# Reading an antibody interface with a HigA antidote protein

The target is a HigA family addiction module antidote protein from Acidobacteriaceae: MPIYNPAHPGLVLKDALEGANMTVTQFAGHIGVSRVTLSRVVNCRAGVTPEMSIKISQAFGQPSGDLWFKMQNAYDFWQASHKKQKPVRPLKLKVAA

The starting antibody Fv, numbered sequentially along its heavy (H:) and light (L:) chains, is: VH: QVQLQESGPGLVKPSETLSLTCTVSGFSVTSADMHWVRQAPGKGLEWLGVIYRKGITQYNTPFTSRLTISVDTSKNQFSLKLSSVTAADTAVYYCARADKGAFDHWGQGTLVTVSS VL: EIVLTQSPDFQSVTPKEKVTITCRASQSVEDYLHWYQQKPDQSPKLLIKHATTLESGIPSRFSGSGSGTDFTLTINSLEAEDAATYYCQQNYLGLVTFGQGTKLEIK

Every structure and binding outcome here is predicted from a modeled interface, not measured.

## 1. Tyrosine at H:56

H:Ile56, in CDR-H2, rests against the target's hydrophobic Val12, Phe60 and Trp68. What does tyrosine do in its place?

Predicted affinity decreases sharply, and the start remains the working design. The variant cannot be placed reliably on the target, perhaps because the ring is too bulky for this patch.

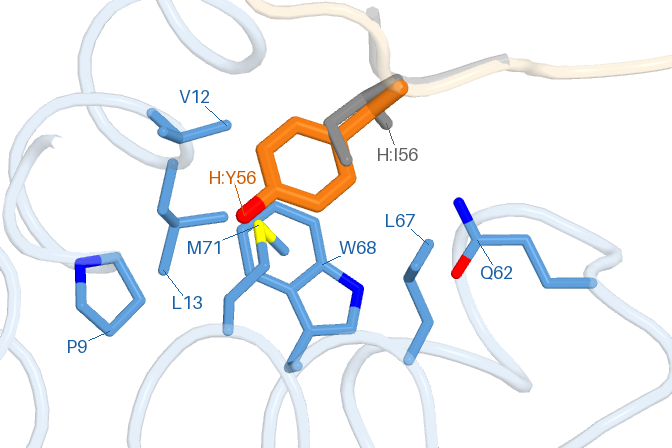
Tyrosine (orange) in place of H:Ile56 (gray), overlaid on the earlier pose, with target Val12, Leu67 and Trp68 in blue. The close-ups each come from a single predicted structure, whose polar contacts are dashed; some don't hold up in repeat predictions, and the text doesn't count them.

## 2. Serine at H:56

How does serine fare in place of H:Ile56, facing the same three residues?

It ranks far worse, with no dependable binding geometry. A small hydroxyl side chain probably cannot cover the nonpolar surface that isoleucine buries.

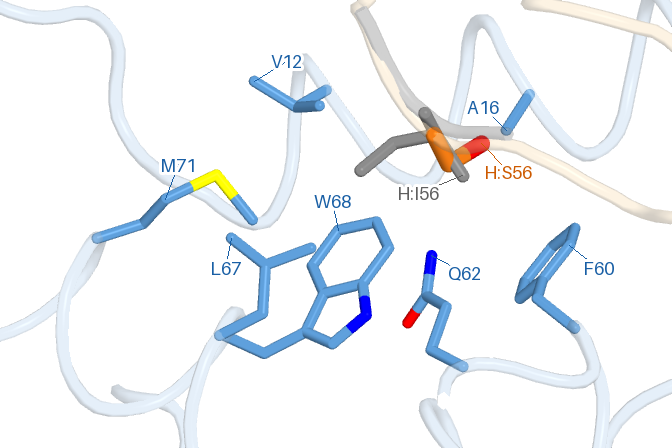
Serine in place of H:Ile56, overlaid on the earlier pose near target Val12, Phe60 and Trp68.

## 3. Tyrosine at H:53

H:Arg53, also in CDR-H2, forms a salt bridge with target Glu18. What follows from tyrosine in its place?

The variant is predicted to bind far worse, and its contacts are uncertain. A rigid, neutral ring may suit this acidic stretch less than a flexible, positive chain.

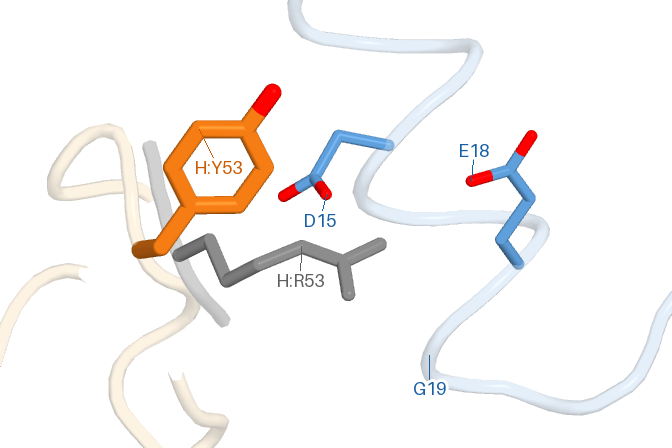
Tyrosine in place of H:Arg53, beside target Asp15, Glu18 and Gly19.

## 4. Proline at L:95

L:Leu95, in CDR-L3, has no consistent contact with the target. Does proline in its place matter?

The ranking is about the same, and leucine stays. Proline also finds no lasting partner. Elsewhere, H:Ile56 loses contact with target Phe60, and L:Gly94 its hydrogen bond to target Ala20, so the contacts do not explain the tie.

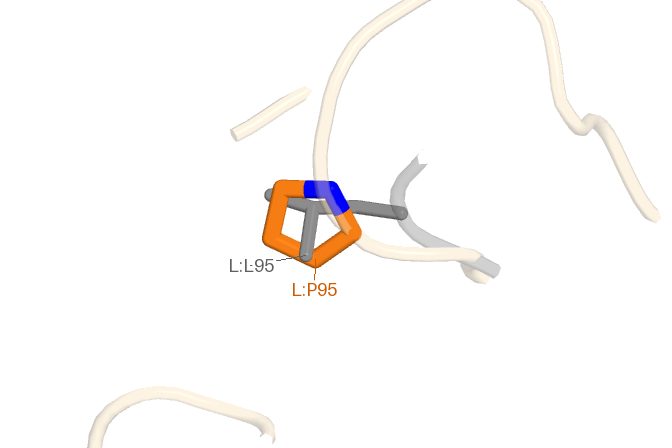
Proline in place of L:Leu95, with no target residue near enough to show.

## 5. Valine at L:94

The backbone of L:Gly94 hydrogen-bonds to that of target Ala20. What happens with valine in place of this glycine?

The edit is predicted to destabilize the complex and is dropped. No reliable arrangement emerges, but a branched side chain plausibly hinders the close approach of the two backbones.

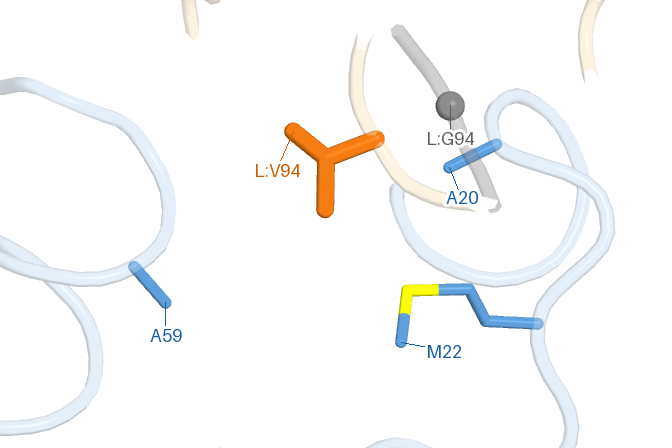
Valine in place of L:Gly94, overlaid on the earlier pose near target Ala20, Met22 and Ala59.

## 6. Histidine at H:56

Back at target Val12, Phe60 and Trp68, how does histidine do in place of H:Ile56?

It is far inferior by the score, and its placement is unresolved. A flat, polar ring is probably a poor match for this greasy surface.

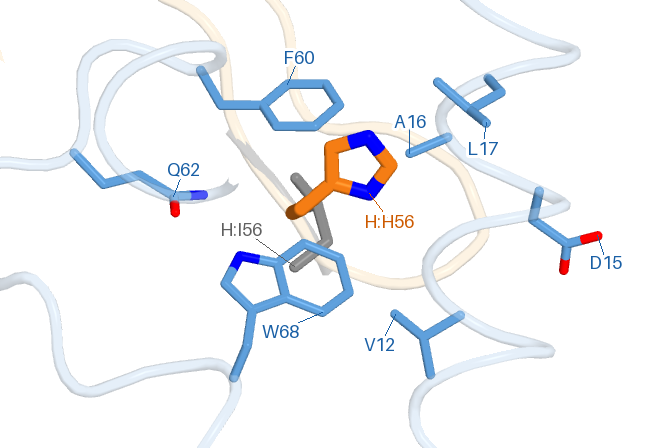
Histidine in place of H:Ile56, overlaid on the earlier pose near target Val12, Phe60 and Trp68.

## 7. Lysine at H:53

What about lysine in place of H:Arg53, the salt-bridge partner of target Glu18?

This variant ranks better and becomes the working design. Lysine loses the bridge and holds no steady contact, so the contacts leave the gain unexplained. Its positive charge may still complement the acidic neighborhood.

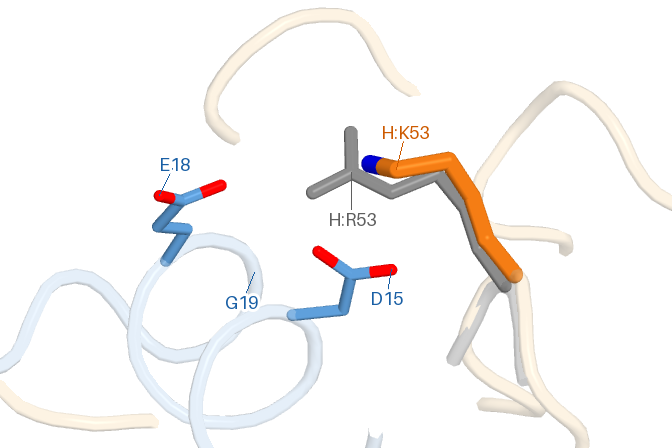
Lysine in place of H:Arg53, near target Asp15, Glu18 and Gly19.

## 8. Threonine at H:33, proline at H:56

H:Asp33, in CDR-H1, grazes target Gly19, while H:Ile56 now meets target Ala16 as well as Val12, Phe60 and Trp68. What comes of threonine in place of H:Asp33 with proline in place of H:Ile56?

Predicted affinity decreases greatly, with no trustworthy pose, and neither edit is kept. Proline may distort CDR-H2, although the two effects cannot be separated.

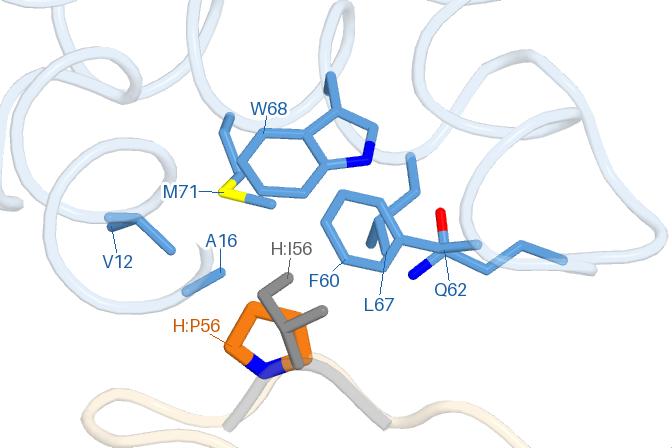
Proline in place of H:Ile56, with target Val12, Ala16, Phe60 and Trp68.

## 9. Glutamate at H:33, glutamine at L:92

H:Asp33 only brushes target Gly19, as L:Tyr92 in CDR-L3 does target Gln26. How do glutamate in place of H:Asp33 and glutamine in place of L:Tyr92 fare together?

The variant is predicted to bind far better, and both edits enter the working design. H:Glu33 lies against target Gly19, despite the like charge of target Asp15 nearby, and L:Gln92 lightly touches target Asn21.

H:Lys53 now leans on target Asp15, and both it and H:Lys54 gain backbone hydrogen bonds to that residue. H:Lys54 loses its salt bridge there, and H:Tyr52 its contact with target Phe60. A closer fit along this helix may explain the gain, but neither edit can be credited alone.

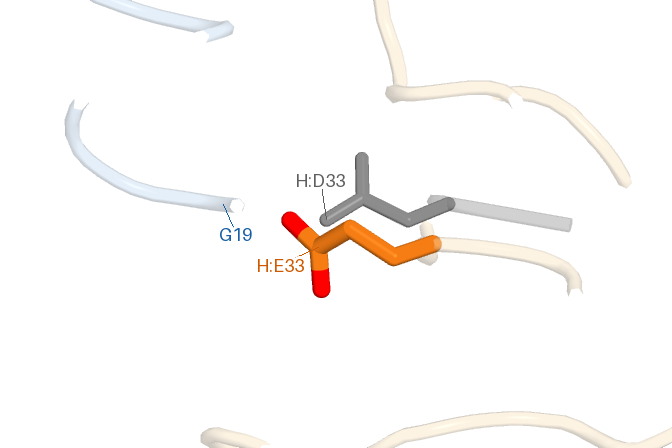
Glutamate in place of H:Asp33, beside target Gly19.

## 10. Tyrosine at H:57, isoleucine at L:94

H:Thr57, in CDR-H2, skims target Phe60 and Gln62, and L:Gly94 bonds to the backbone of target Ala20. What results from tyrosine in place of H:Thr57 and isoleucine in place of L:Gly94?

The pair ranks far worse and is set aside, with no clear binding mode. Variant 5 makes the loss of glycine a likely cause, though tyrosine may contribute.

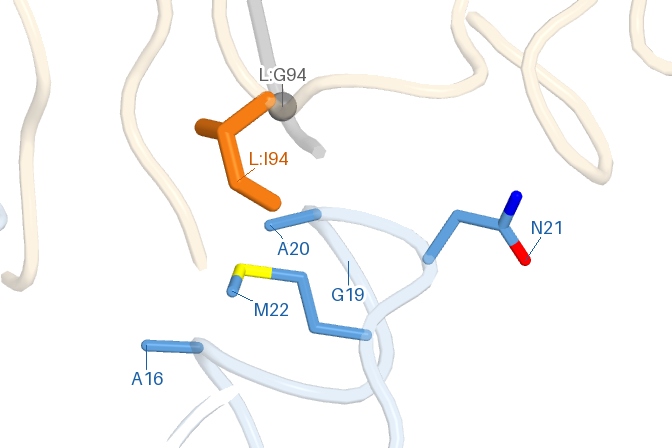
Isoleucine in place of L:Gly94, overlaid on the earlier pose near target Ala20, Asn21 and Met22.

## 11. Leucine at H:56

H:Ile56 touches target Val12, Ala16, Phe60 and Trp68. What changes with its isomer, leucine, in its place?

The variant is inferior by the score, so isoleucine stays. Leucine keeps target Phe60 and Trp68 but loses Val12 and Ala16, suggesting that the position of the branch matters along with hydrophobicity.

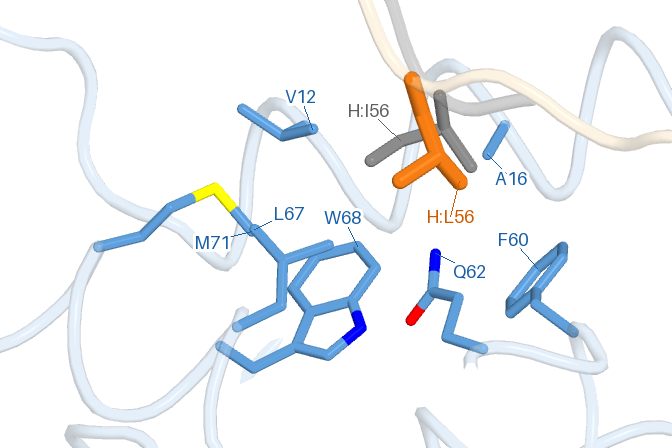
Leucine in place of H:Ile56, among target Val12, Ala16, Phe60 and Trp68.

## 12. Tyrosines at H:53 and H:56

H:Lys53 contacts target Asp15 and makes a backbone hydrogen bond to it, while H:Ile56 covers the hydrophobic patch. What if tyrosine stands in place of each?

The edits are predicted to destabilize the complex greatly and are discarded. The geometry is uncertain, but the result agrees with variants 1 and 3, where each tyrosine alone is costly.

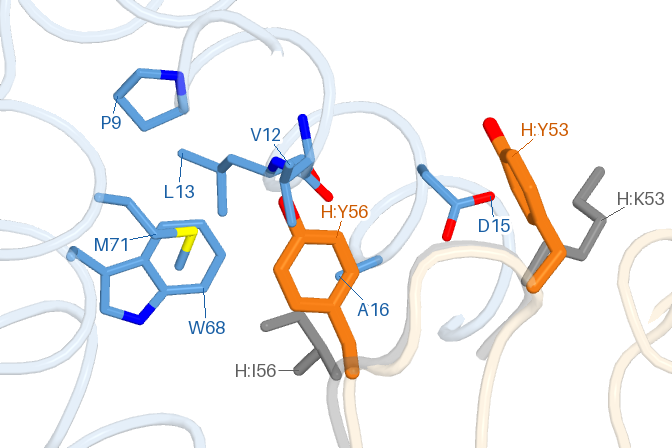
Tyrosines in place of H:Lys53 and H:Ile56, overlaid on the earlier pose near target Val12, Asp15 and Trp68.

## 13. Glutamate at L:32

L:Tyr32, in CDR-L1, lies against target Asn21 and hydrogen-bonds to it. How does glutamate compare in its place?

Predicted affinity decreases, and tyrosine is retained. Glutamate still hydrogen-bonds to target Asn21 but loses the packing, so the ring's broad surface seems to count.

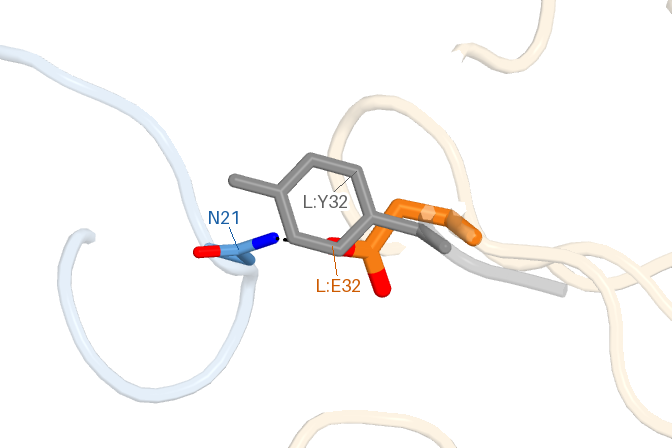
Glutamate in place of L:Tyr32, next to target Asn21.

## 14. Leucine at H:58

H:Gln58, in CDR-H2, makes only glancing contact with target Ala20 and Phe60. What does leucine do in its place?

This variant is superior by the score and becomes the working design. Leucine settles against target Phe60, probably extending the hydrophobic contact beside H:Ile56. Elsewhere, L:Asn91 gains a backbone hydrogen bond to target Asn21, and H:Glu33 no longer sits close to the like charge of target Asp15.

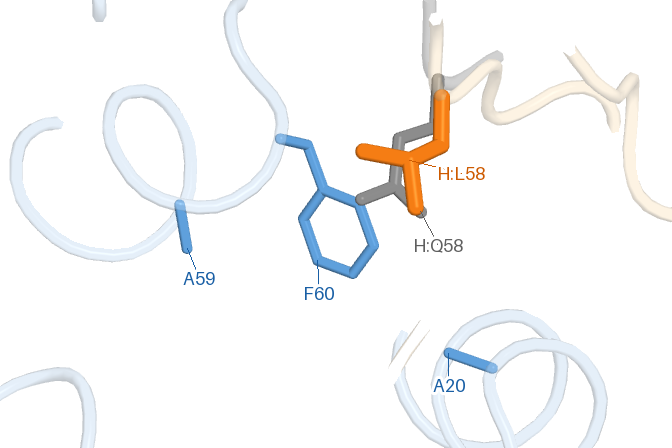
Leucine in place of H:Gln58, with target Ala20, Ala59 and Phe60.

## 15. Asparagine at L:93

L:Leu93, in CDR-L3, rests on target Met22. What is the effect of asparagine in its place?

Predicted affinity is essentially unchanged, and leucine stays. The contact with target Met22 gives way to a hydrogen bond between the backbones of L:Asn93 and target Ala20, possibly an even trade.

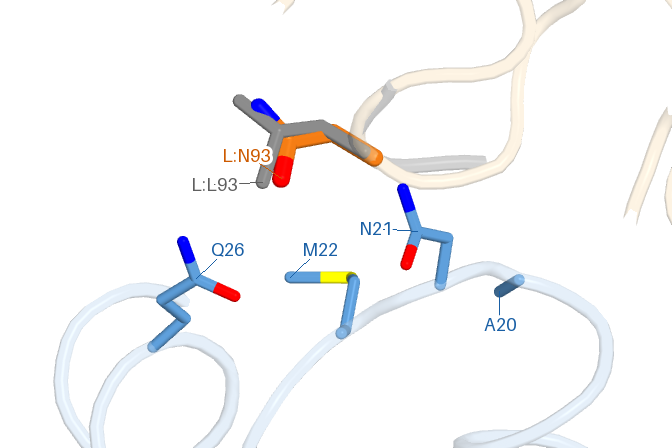
Asparagine in place of L:Leu93, near target Ala20, Asn21 and Met22.

## 16. Arginine at H:33

H:Glu33 sits against target Gly19. What happens when arginine in its place reverses the charge?

The variant ranks about level, so glutamate remains. Arginine forms salt bridges with target Asp15 and Glu18, hydrogen-bonds to the Asp15 backbone, and lies along Glu18 and Gly19. The cost of desolvating and ordering these charged groups may offset the added contacts.

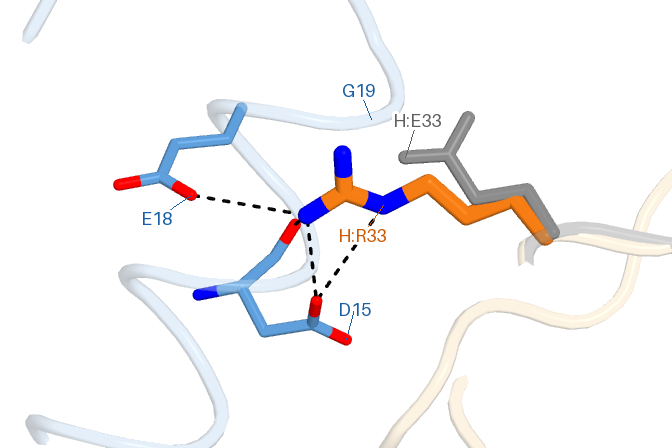
Arginine in place of H:Glu33, beside target Asp15, Glu18 and Gly19.

## What the target wants

The best design carries H:Glu33, H:Lys53, H:Leu58 and L:Gln92, ranks far better than the start, and has a confidently modeled interface.

Its sequence is: VH: QVQLQESGPGLVKPSETLSLTCTVSGFSVTSAEMHWVRQAPGKGLEWLGVIYKKGITLYNTPFTSRLTISVDTSKNQFSLKLSSVTAADTAVYYCARADKGAFDHWGQGTLVTVSS VL: EIVLTQSPDFQSVTPKEKVTITCRASQSVEDYLHWYQQKPDQSPKLLIKHATTLESGIPSRFSGSGSGTDFTLTINSLEAEDAATYYCQQNQLGLVTFGQGTKLEIK

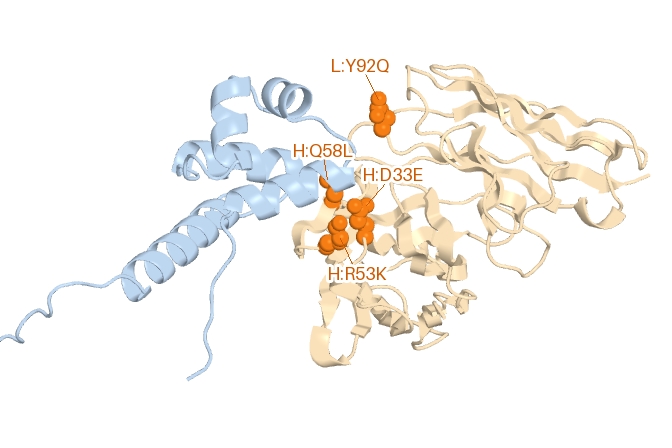
The final complex, with the target pale blue, the binder pale orange and the side chains that differ from the start as orange spheres.

The predictions favor aliphatic side chains on the target's hydrophobic patch: isoleucine at H:56 against Val12, Ala16, Phe60 and Trp68, and leucine at H:58 against Phe60. Along the target helix, H:Tyr52 covers Ala16, Gly19 and Ala20, while the flexible H:Lys53 and H:Lys54 engage Asp15.

In the light chain, the predictions favor glycine at L:94, bonded to the backbone of target Ala20, and tyrosine at L:32 against target Asn21, which also hydrogen-bonds with L:Asn91 and L:Gln92. H:Glu33 and L:Gln92 are favored as a pair, though H:33 also tolerates arginine, as L:93 does asparagine and L:95 proline.

They argue against replacing H:Ile56, even with leucine, and against tyrosine at H:53, branched side chains at L:94 and glutamate at L:32. Extra salt bridges do not by themselves ensure better predicted binding.